# Mutating a minibinder against a winged helix-turn-helix protein

The target is a winged helix-turn-helix domain-containing protein from Halalkalirubrum salinum.

Target sequence: MASRPRSLADTGARDPDTATQQVFDALADTDSRLILGATETAMTAAEIAEACSIPLSTTYRKIDRLVETPLLEERTRFDADGDHCSEYVASVESLSIEFDTSGAAVELEMNGADSLAGLLGGPAAASAD

Starting binder: NSKITITLSQKFLKKLAKADKKEAKKFLLKLIDKYIKFLKKKAKELEKEYKKGNKSKFSPEEYKKLKKNVKKYEKIREKLLKNN

Co-folded model of the target and the binder:
Amino acid sequence: MASRPRSLADTGARDPDTATQQVFDALADTDSRLILGATETAMTAAEIAEACSIPLSTTYRKIDRLVETPLLEERTRFDADGDHCSEYVASVESLSIEFDTSGAAVELEMNGADSLAGLLGGPAAASAD
Amino acid sequence: NSKITITLSQKFLKKLAKADKKEAKKFLLKLIDKYIKFLKKKAKELEKEYKKGNKSKFSPEEYKKLKKNVKKYEKIREKLLKNN
């Protein structure tokens, strides 16, 4: 398997419960929810700011917090000139929080592909669509 | 079982993105309350087994972690309630 589920440990957090608190804080924040809802496809910070009507400086602050969580993924886009920029996407099929007596761990189920096929053809291939 | 899993689908995450602050807070409180309830239940199960004399099933460190986690998540809950 070339990729693995992302977890809160992958965000560099020392305490898994701190990383889980960051997820709850992000979901409680209106701007963060707008960003997550807009980034169904990869977008640059400028595109996010425009789409969400959030000032660019605020957008960068929210993105910095969100990428510390599994809710938002940062990707590098390369153009034809070899320049690159960061893009951000909330392209998870589901986010599972597994709680045990020691704390919480957040697991990510990636869409079957980074594509509409993954969104349209997920469990629907076996279920009553 | 020693675990509970709460799964948030992409469709639900999209609905949460469109929710107003009050609706989002209500949902998040439900998730936190579910986990606090789970932790408190496990702690009571350990207390009950200890009182019955089944001390081989009681780990003082596990019990301490349960109580610590209850306090931690109750603070997260309070923080969400104060964010009006």

Nothing here is measured in a lab: the structures are predicted, and each outcome is judged by how the modelled interface scores.

## Round 1: I4->E/L28->Y/Y35->H/K72->N

In the starting binder, our first baseline, I4 pairs backbones with target F99, and L28 rests on target F24, L27 and A28. Binder Y35 touches target F99 and hydrogen-bonds to the D100 and G103 backbones, while binder K72 salt-bridges to target D17.

The variant scores below the baseline and cannot be placed reliably. Disturbing both packing and charge pairing may explain this, but no single mutation can be blamed.

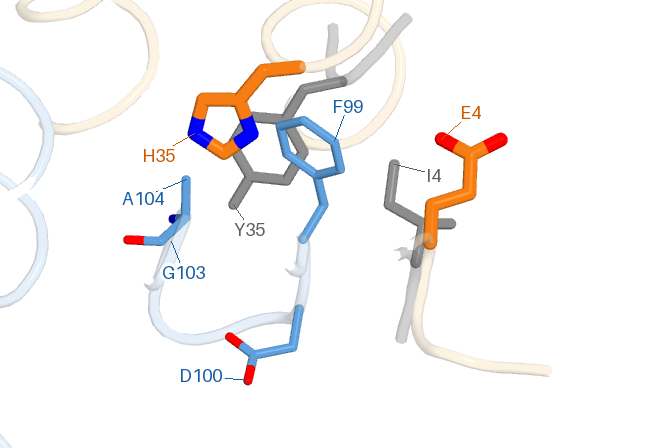
Y35->H and I4->E near target F99, D100 and G103, with old side chains gray, new ones orange and target residues blue. Here and below, any dashes link polar atoms that lie close in one sampled model; some don't hold up in repeat predictions, and the text doesn't count them.

## Round 2: L8->Y/A17->E/F38->Y

On the binder's strand, L8 pairs and packs with target L95. Its helical residues A17 and F38 touch target R33 and D100, respectively.

Predicted binding is reduced, so the baseline stays. The binding geometry is uncertain, though tyrosine may be too bulky beside target L95.

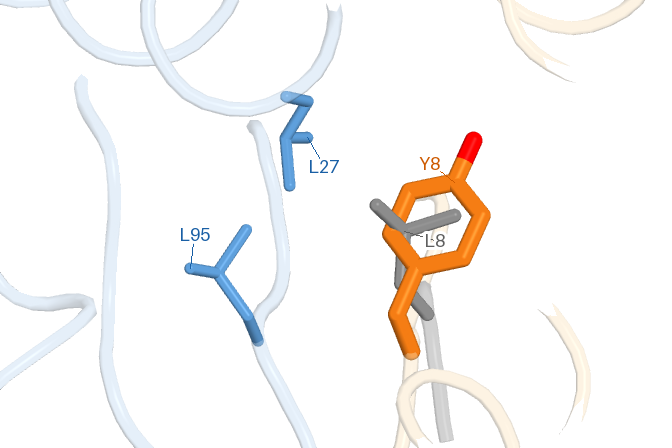
L8->Y overlaid on the earlier pose, beside target L27 and L95.

## Round 3: I4->N/L16->D/I76->P

Binder I4 pairs with target F99, L16 lies against target L27, and I76 meets target Q21.

The calculation disfavors this set and finds no dependable docking. Aspartate puts charge at a hydrophobic contact and proline tends to break helices, so either could contribute.

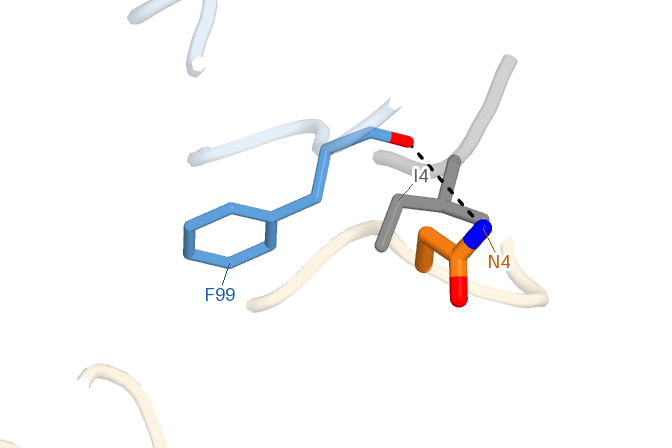
I4->N beside target F99.

## Round 4: A17->D/L39->K/L66->S/K79->N

Binder A17 touches target R33, L39 and L66 both contact target T101, and K79 forms a salt bridge with target D25.

This combination scores below the baseline. Its placement is unresolved, but replacing two leucines with polar residues plausibly loosens the helices around target T101.

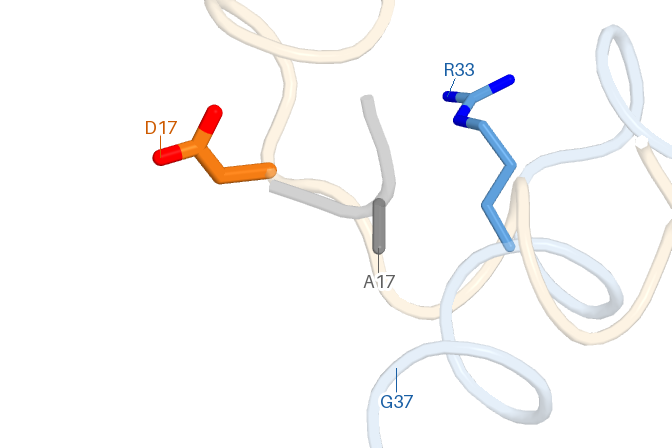
A17->D superimposed on the earlier pose, near target R33 and G37.

## Round 5: Q10->S

Q10, in the binder's first helix, leans on target E93 and shares a backbone hydrogen bond with it.

Predicted binding is unchanged, and Q10 stays. Serine keeps both interactions, suggesting that the longer side chain adds little.

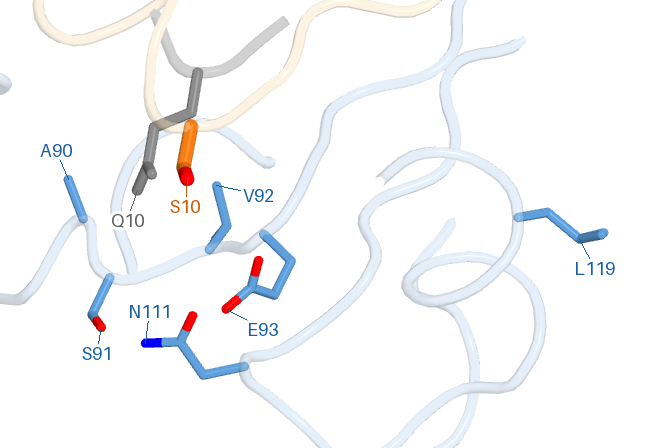
Q10->S near target V92 and E93.

## Round 6: A17->L

Binder A17, also in the first helix, offers only a methyl group to target R33.

Predicted binding is improved, making this the new baseline. Leucine reaches target L36 as well as R33, and binder L13 settles against target S94 and L95. The added packing apparently outweighs losing the salt bridge from binder K14 to target E40 and a hydrogen bond from binder L16 to target R33.

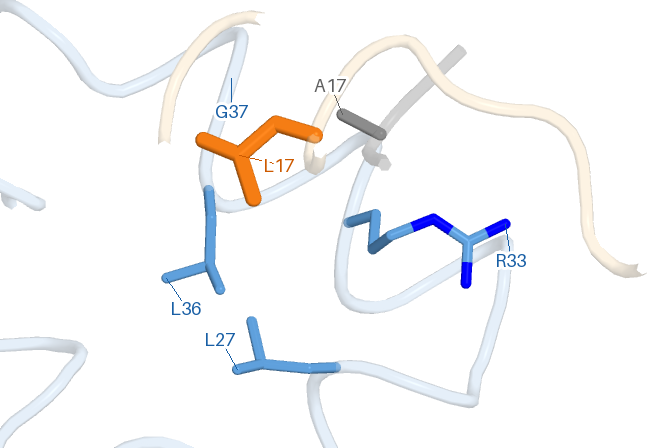
A17->L among target L27, R33, L36 and G37.

## Round 7: T5->V/L31->F/L80->A

All three binder residues make only glancing contact: T5 with target I97 and E98, L31 with target F24, I97 and F99, and L80 with target A28.

The trio is disfavored by the calculation. Binder V5 rests on target E98, but F31 and A80 hold no consistent contact. Altered packing within the binder may be the cost.

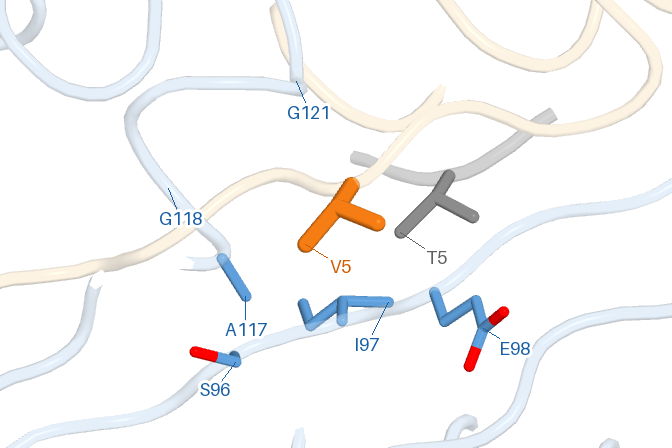
T5->V beside target S96, I97 and E98.

## Round 8: T5->F/L16->Y/L31->E

Binder L16 sits against target L27, while T5 skims the target's strand and L31 grazes the hydrophobic patch around target F24.

The result scores far below the baseline, with no trustworthy pose. A carboxylate beside that patch is a likely liability, although either new aromatic ring could also interfere.

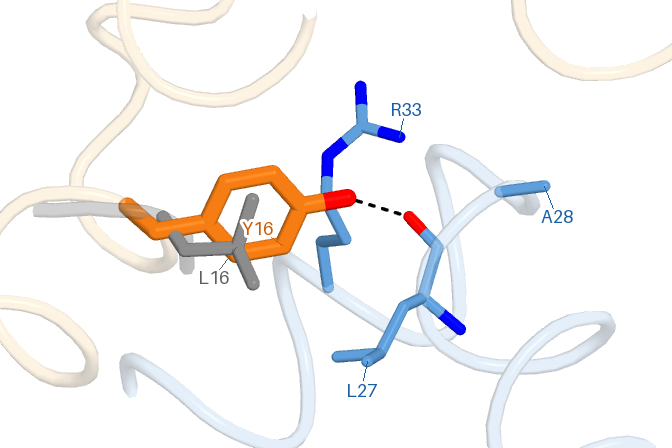
L16->Y near target L27, A28 and R33.

## Round 9: Q10->Y/A19->Q/L28->I/N69->S

Binder Q10 contacts target E93, and the A19 backbone bonds to target R33. Binder L28 covers target F24, L27 and A28, while N69 hydrogen-bonds to the backbone of target T101.

The variant scores about level with the baseline and is not kept. Binder Y10 additionally reaches target L116, but I28 loses target A28 and S69 loses the hydrogen bond. Gains and losses may cancel.

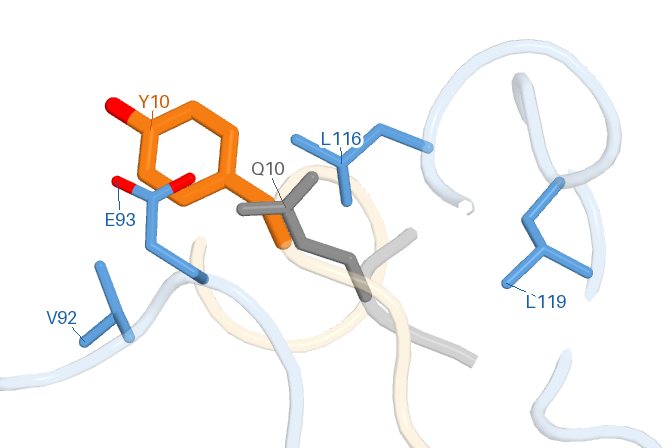
Q10->Y near target E93 and L116.

## Round 10: I6->V/T7->S/Q10->L/L16->V

Binder I6 pairs with target I97 and touches F99, while T7 hydrogen-bonds to target S96. Binder Q10 and L16 meet target E93 and L27, respectively.

Predicted binding is greatly reduced. Binder V6 and S7 preserve their contacts, but L10 loses its backbone bond, V16 no longer reaches target L27, and L13 leaves the target's strand. That points tentatively to the first helix.

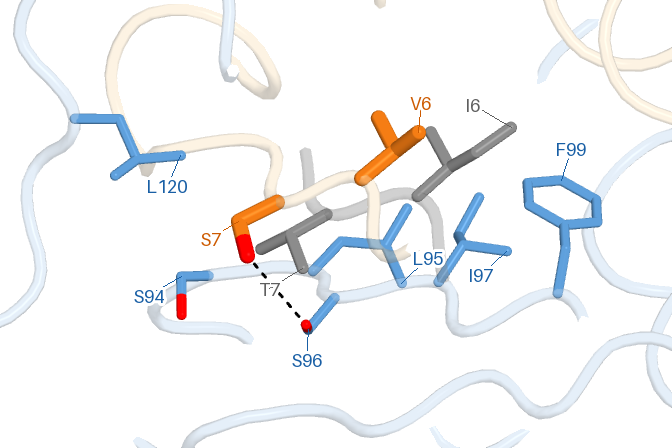
I6->V and T7->S along target S96, I97 and F99.

## Round 11: T5->R/Y73->W/I76->L

Binder T5 brushes target I97 and E98. In the binder's third helix, Y73 hydrogen-bonds to target D17 and I76 touches target Q21.

This set scores above the baseline and replaces it. Binder R5 forms salt bridges with target E98 and E107. W73 keeps the hydrogen bond and spreads across target D17, T20, Q21, F24 and A104, while L76 adds target F24. Both charge pairing and broader packing probably help, though their shares cannot be separated.

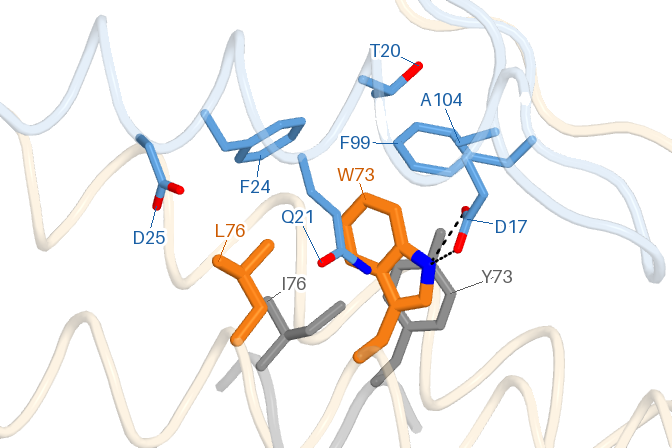
Y73->W and I76->L against target D17, T20, Q21, F24 and A104.

## Round 12: L8->Q/L17->Q/K21->E/F38->W

Binder L8 lies on target L95, and L17 on target R33 and L36. Binder K21 grazes target A28, T30 and R33, while F38 covers target D100 and T101.

The calculation strongly disfavors the variant. E21 and W38 make the same contacts as their predecessors, but both glutamines give up the leucines' packing. Lost hydrophobic contact is the likeliest cause.

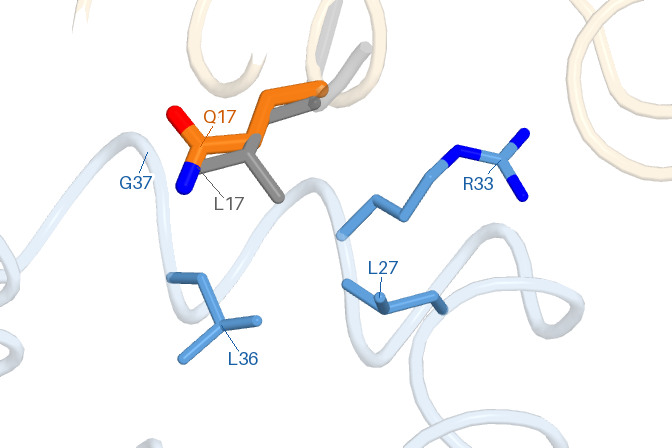
L17->Q near target R33, L36 and G37.

## Round 13: F58->Y

F58 sits in a binder loop with no lasting contact to the target.

Predicted binding is unchanged, so the baseline stands. Tyrosine does not engage the target either, presumably leaving its hydroxyl nothing to add.

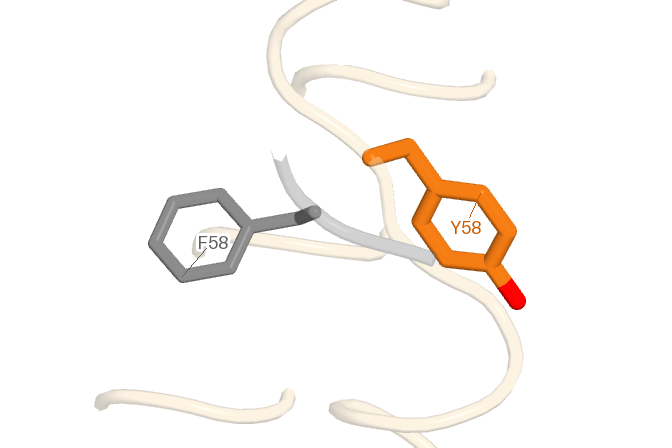
F58->Y, with the old binder overlaid on the new pose and no target residue close enough to draw.

## Round 14: L8->I/K65->Q/K79->R/L80->V

Binder L8 pairs and packs with target L95, K79 salt-bridges to target D25, and L80 touches target A28. Binder K65 has no regular partner.

The calculation favors these mutations, and all four carry forward. Binder I8 and V80 retain their contacts, Q65 just reaches target S102, and R79 keeps the salt bridge while hydrogen-bonding to target Q21. Arginine's ability to serve both partners may contribute, but it is not tested alone.

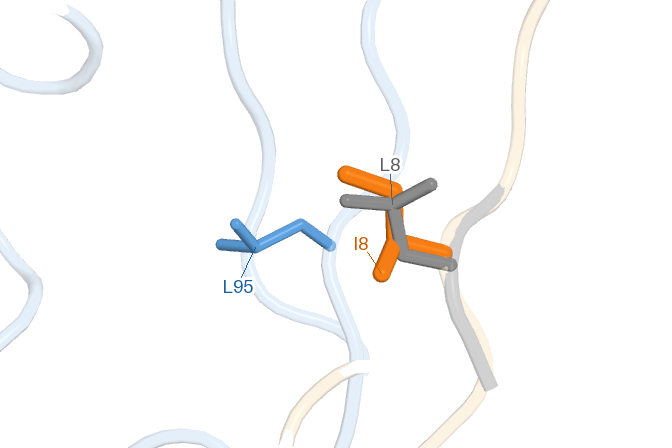
L8->I against target L95.

## Round 15: I4->L/I6->H/I36->L

Binder I4 and I6 pair with target F99 and I97, respectively, and both lean on F99. Binder I36 makes no stable target contact.

The calculation has no clear preference, so the baseline remains. Both backbone pairings survive, although H6 stops packing against target F99. The main chain may matter most at position 6.

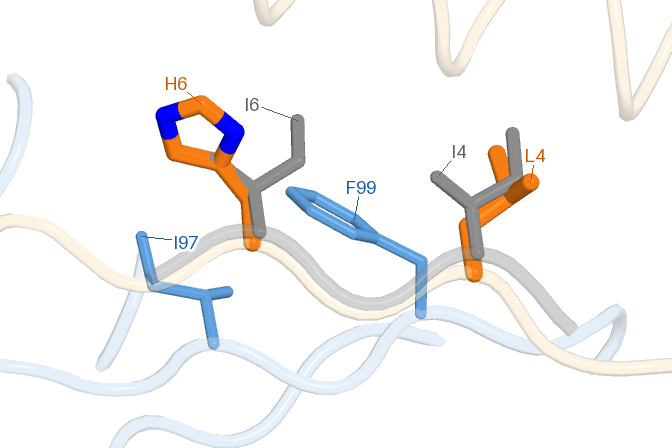
I6->H and I4->L beside target I97 and F99.

## Round 16: L31->I

L31, in the binder's second helix, now rests against target F24.

The mutation scores about the same as the baseline and is not adopted. Isoleucine also reaches target F99, but binder Q10 loses its backbone bond to target E93, possibly offsetting the gain.

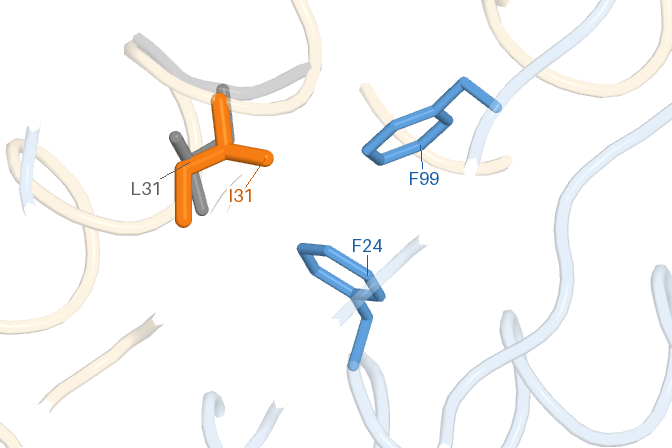
L31->I near target F24 and F99, with the old binder superimposed on the new pose.

## Round 17: D20->E/K72->I/W73->T

Binder D20 skims target R33, and K72 salt-bridges to target D17. Binder W73 bonds to that same aspartate and spans target T20, Q21, F24, F99 and A104.

Predicted binding is sharply reduced. E20 changes little, but I72 cannot form the salt bridge and T73 loses hold of the target. Binder F38 and L39 also release target T101. Removing the large ring and its neighboring charge likely strips out an anchor.

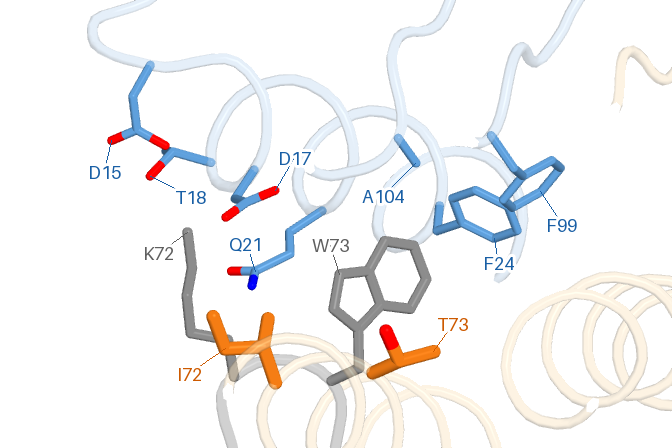
W73->T and K72->I near target D17, Q21, F24 and F99.

## Round 18: I4->W/I6->E/N83->A

Binder I4 and I6 pair with the target's strand and contact its F99, while binder N83 touches target A28.

The variant scores above the baseline and takes its place. All three positions keep their contacts. Elsewhere, binder K3 gains packing with target D100, R5 with target S96, and N84 forms a backbone bond with target T30. Tryptophan may cover F99 more fully, but the contacts do not reveal which mutation helps.

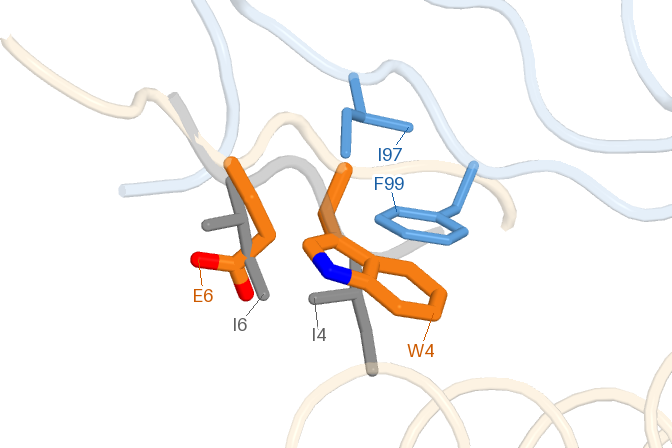
I6->E and I4->W beside target I97 and F99.

## The final design

The round 18 design is the best overall and scores far above the start. It carries I4->W/T5->R/I6->E/L8->I/A17->L/K65->Q/Y73->W/I76->L/K79->R/L80->V/N83->A.

Final binder: NSKWRETISQKFLKKLLKADKKEAKKFLLKLIDKYIKFLKKKAKELEKEYKKGNKSKFSPEEYKQLKKNVKKWEKLRERVLKAN

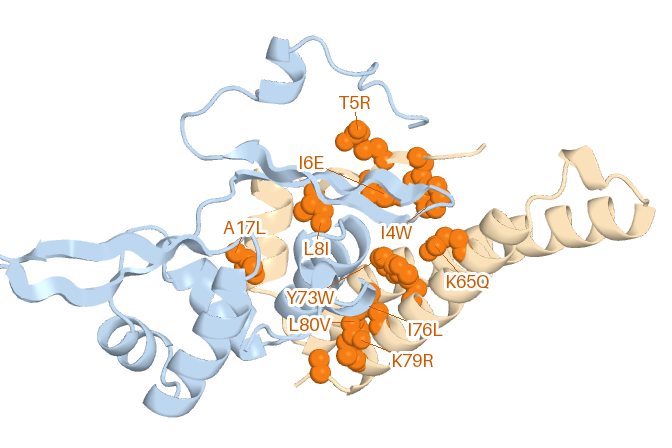
The final complex, with the target pale blue, the binder pale orange and side chains that differ from the start as orange spheres.

## What this target wants

The predictions favor a binder strand whose positions 4, 6 and 8 pair with target F99, I97 and L95. They prefer a hydrophobic residue at 4 and an aliphatic one at 8, while 6 accepts even glutamate. Leucines at binder 16 and 17 cover target L27, R33 and L36, and L17 is the only gain isolated by a single mutation.

Around target F24, the favored arrangement is aliphatic residues at binder 28, 31, 32 and 76, with tryptophan at 73. Binder Y35, F38, L39, L66 and N69 hold the turn around target T101. Positive side chains at binder 3, 5, 72 and 79 complement the target's acidic E98, E107, D15, D17 and D25.

The calculation disfavors sets that put polar or charged residues at binder 4, 8, 16, 17 or 31, shrink 16 or 73, or place proline in the third helix. These warnings all come from combined mutations, so each is an inference about the individual position.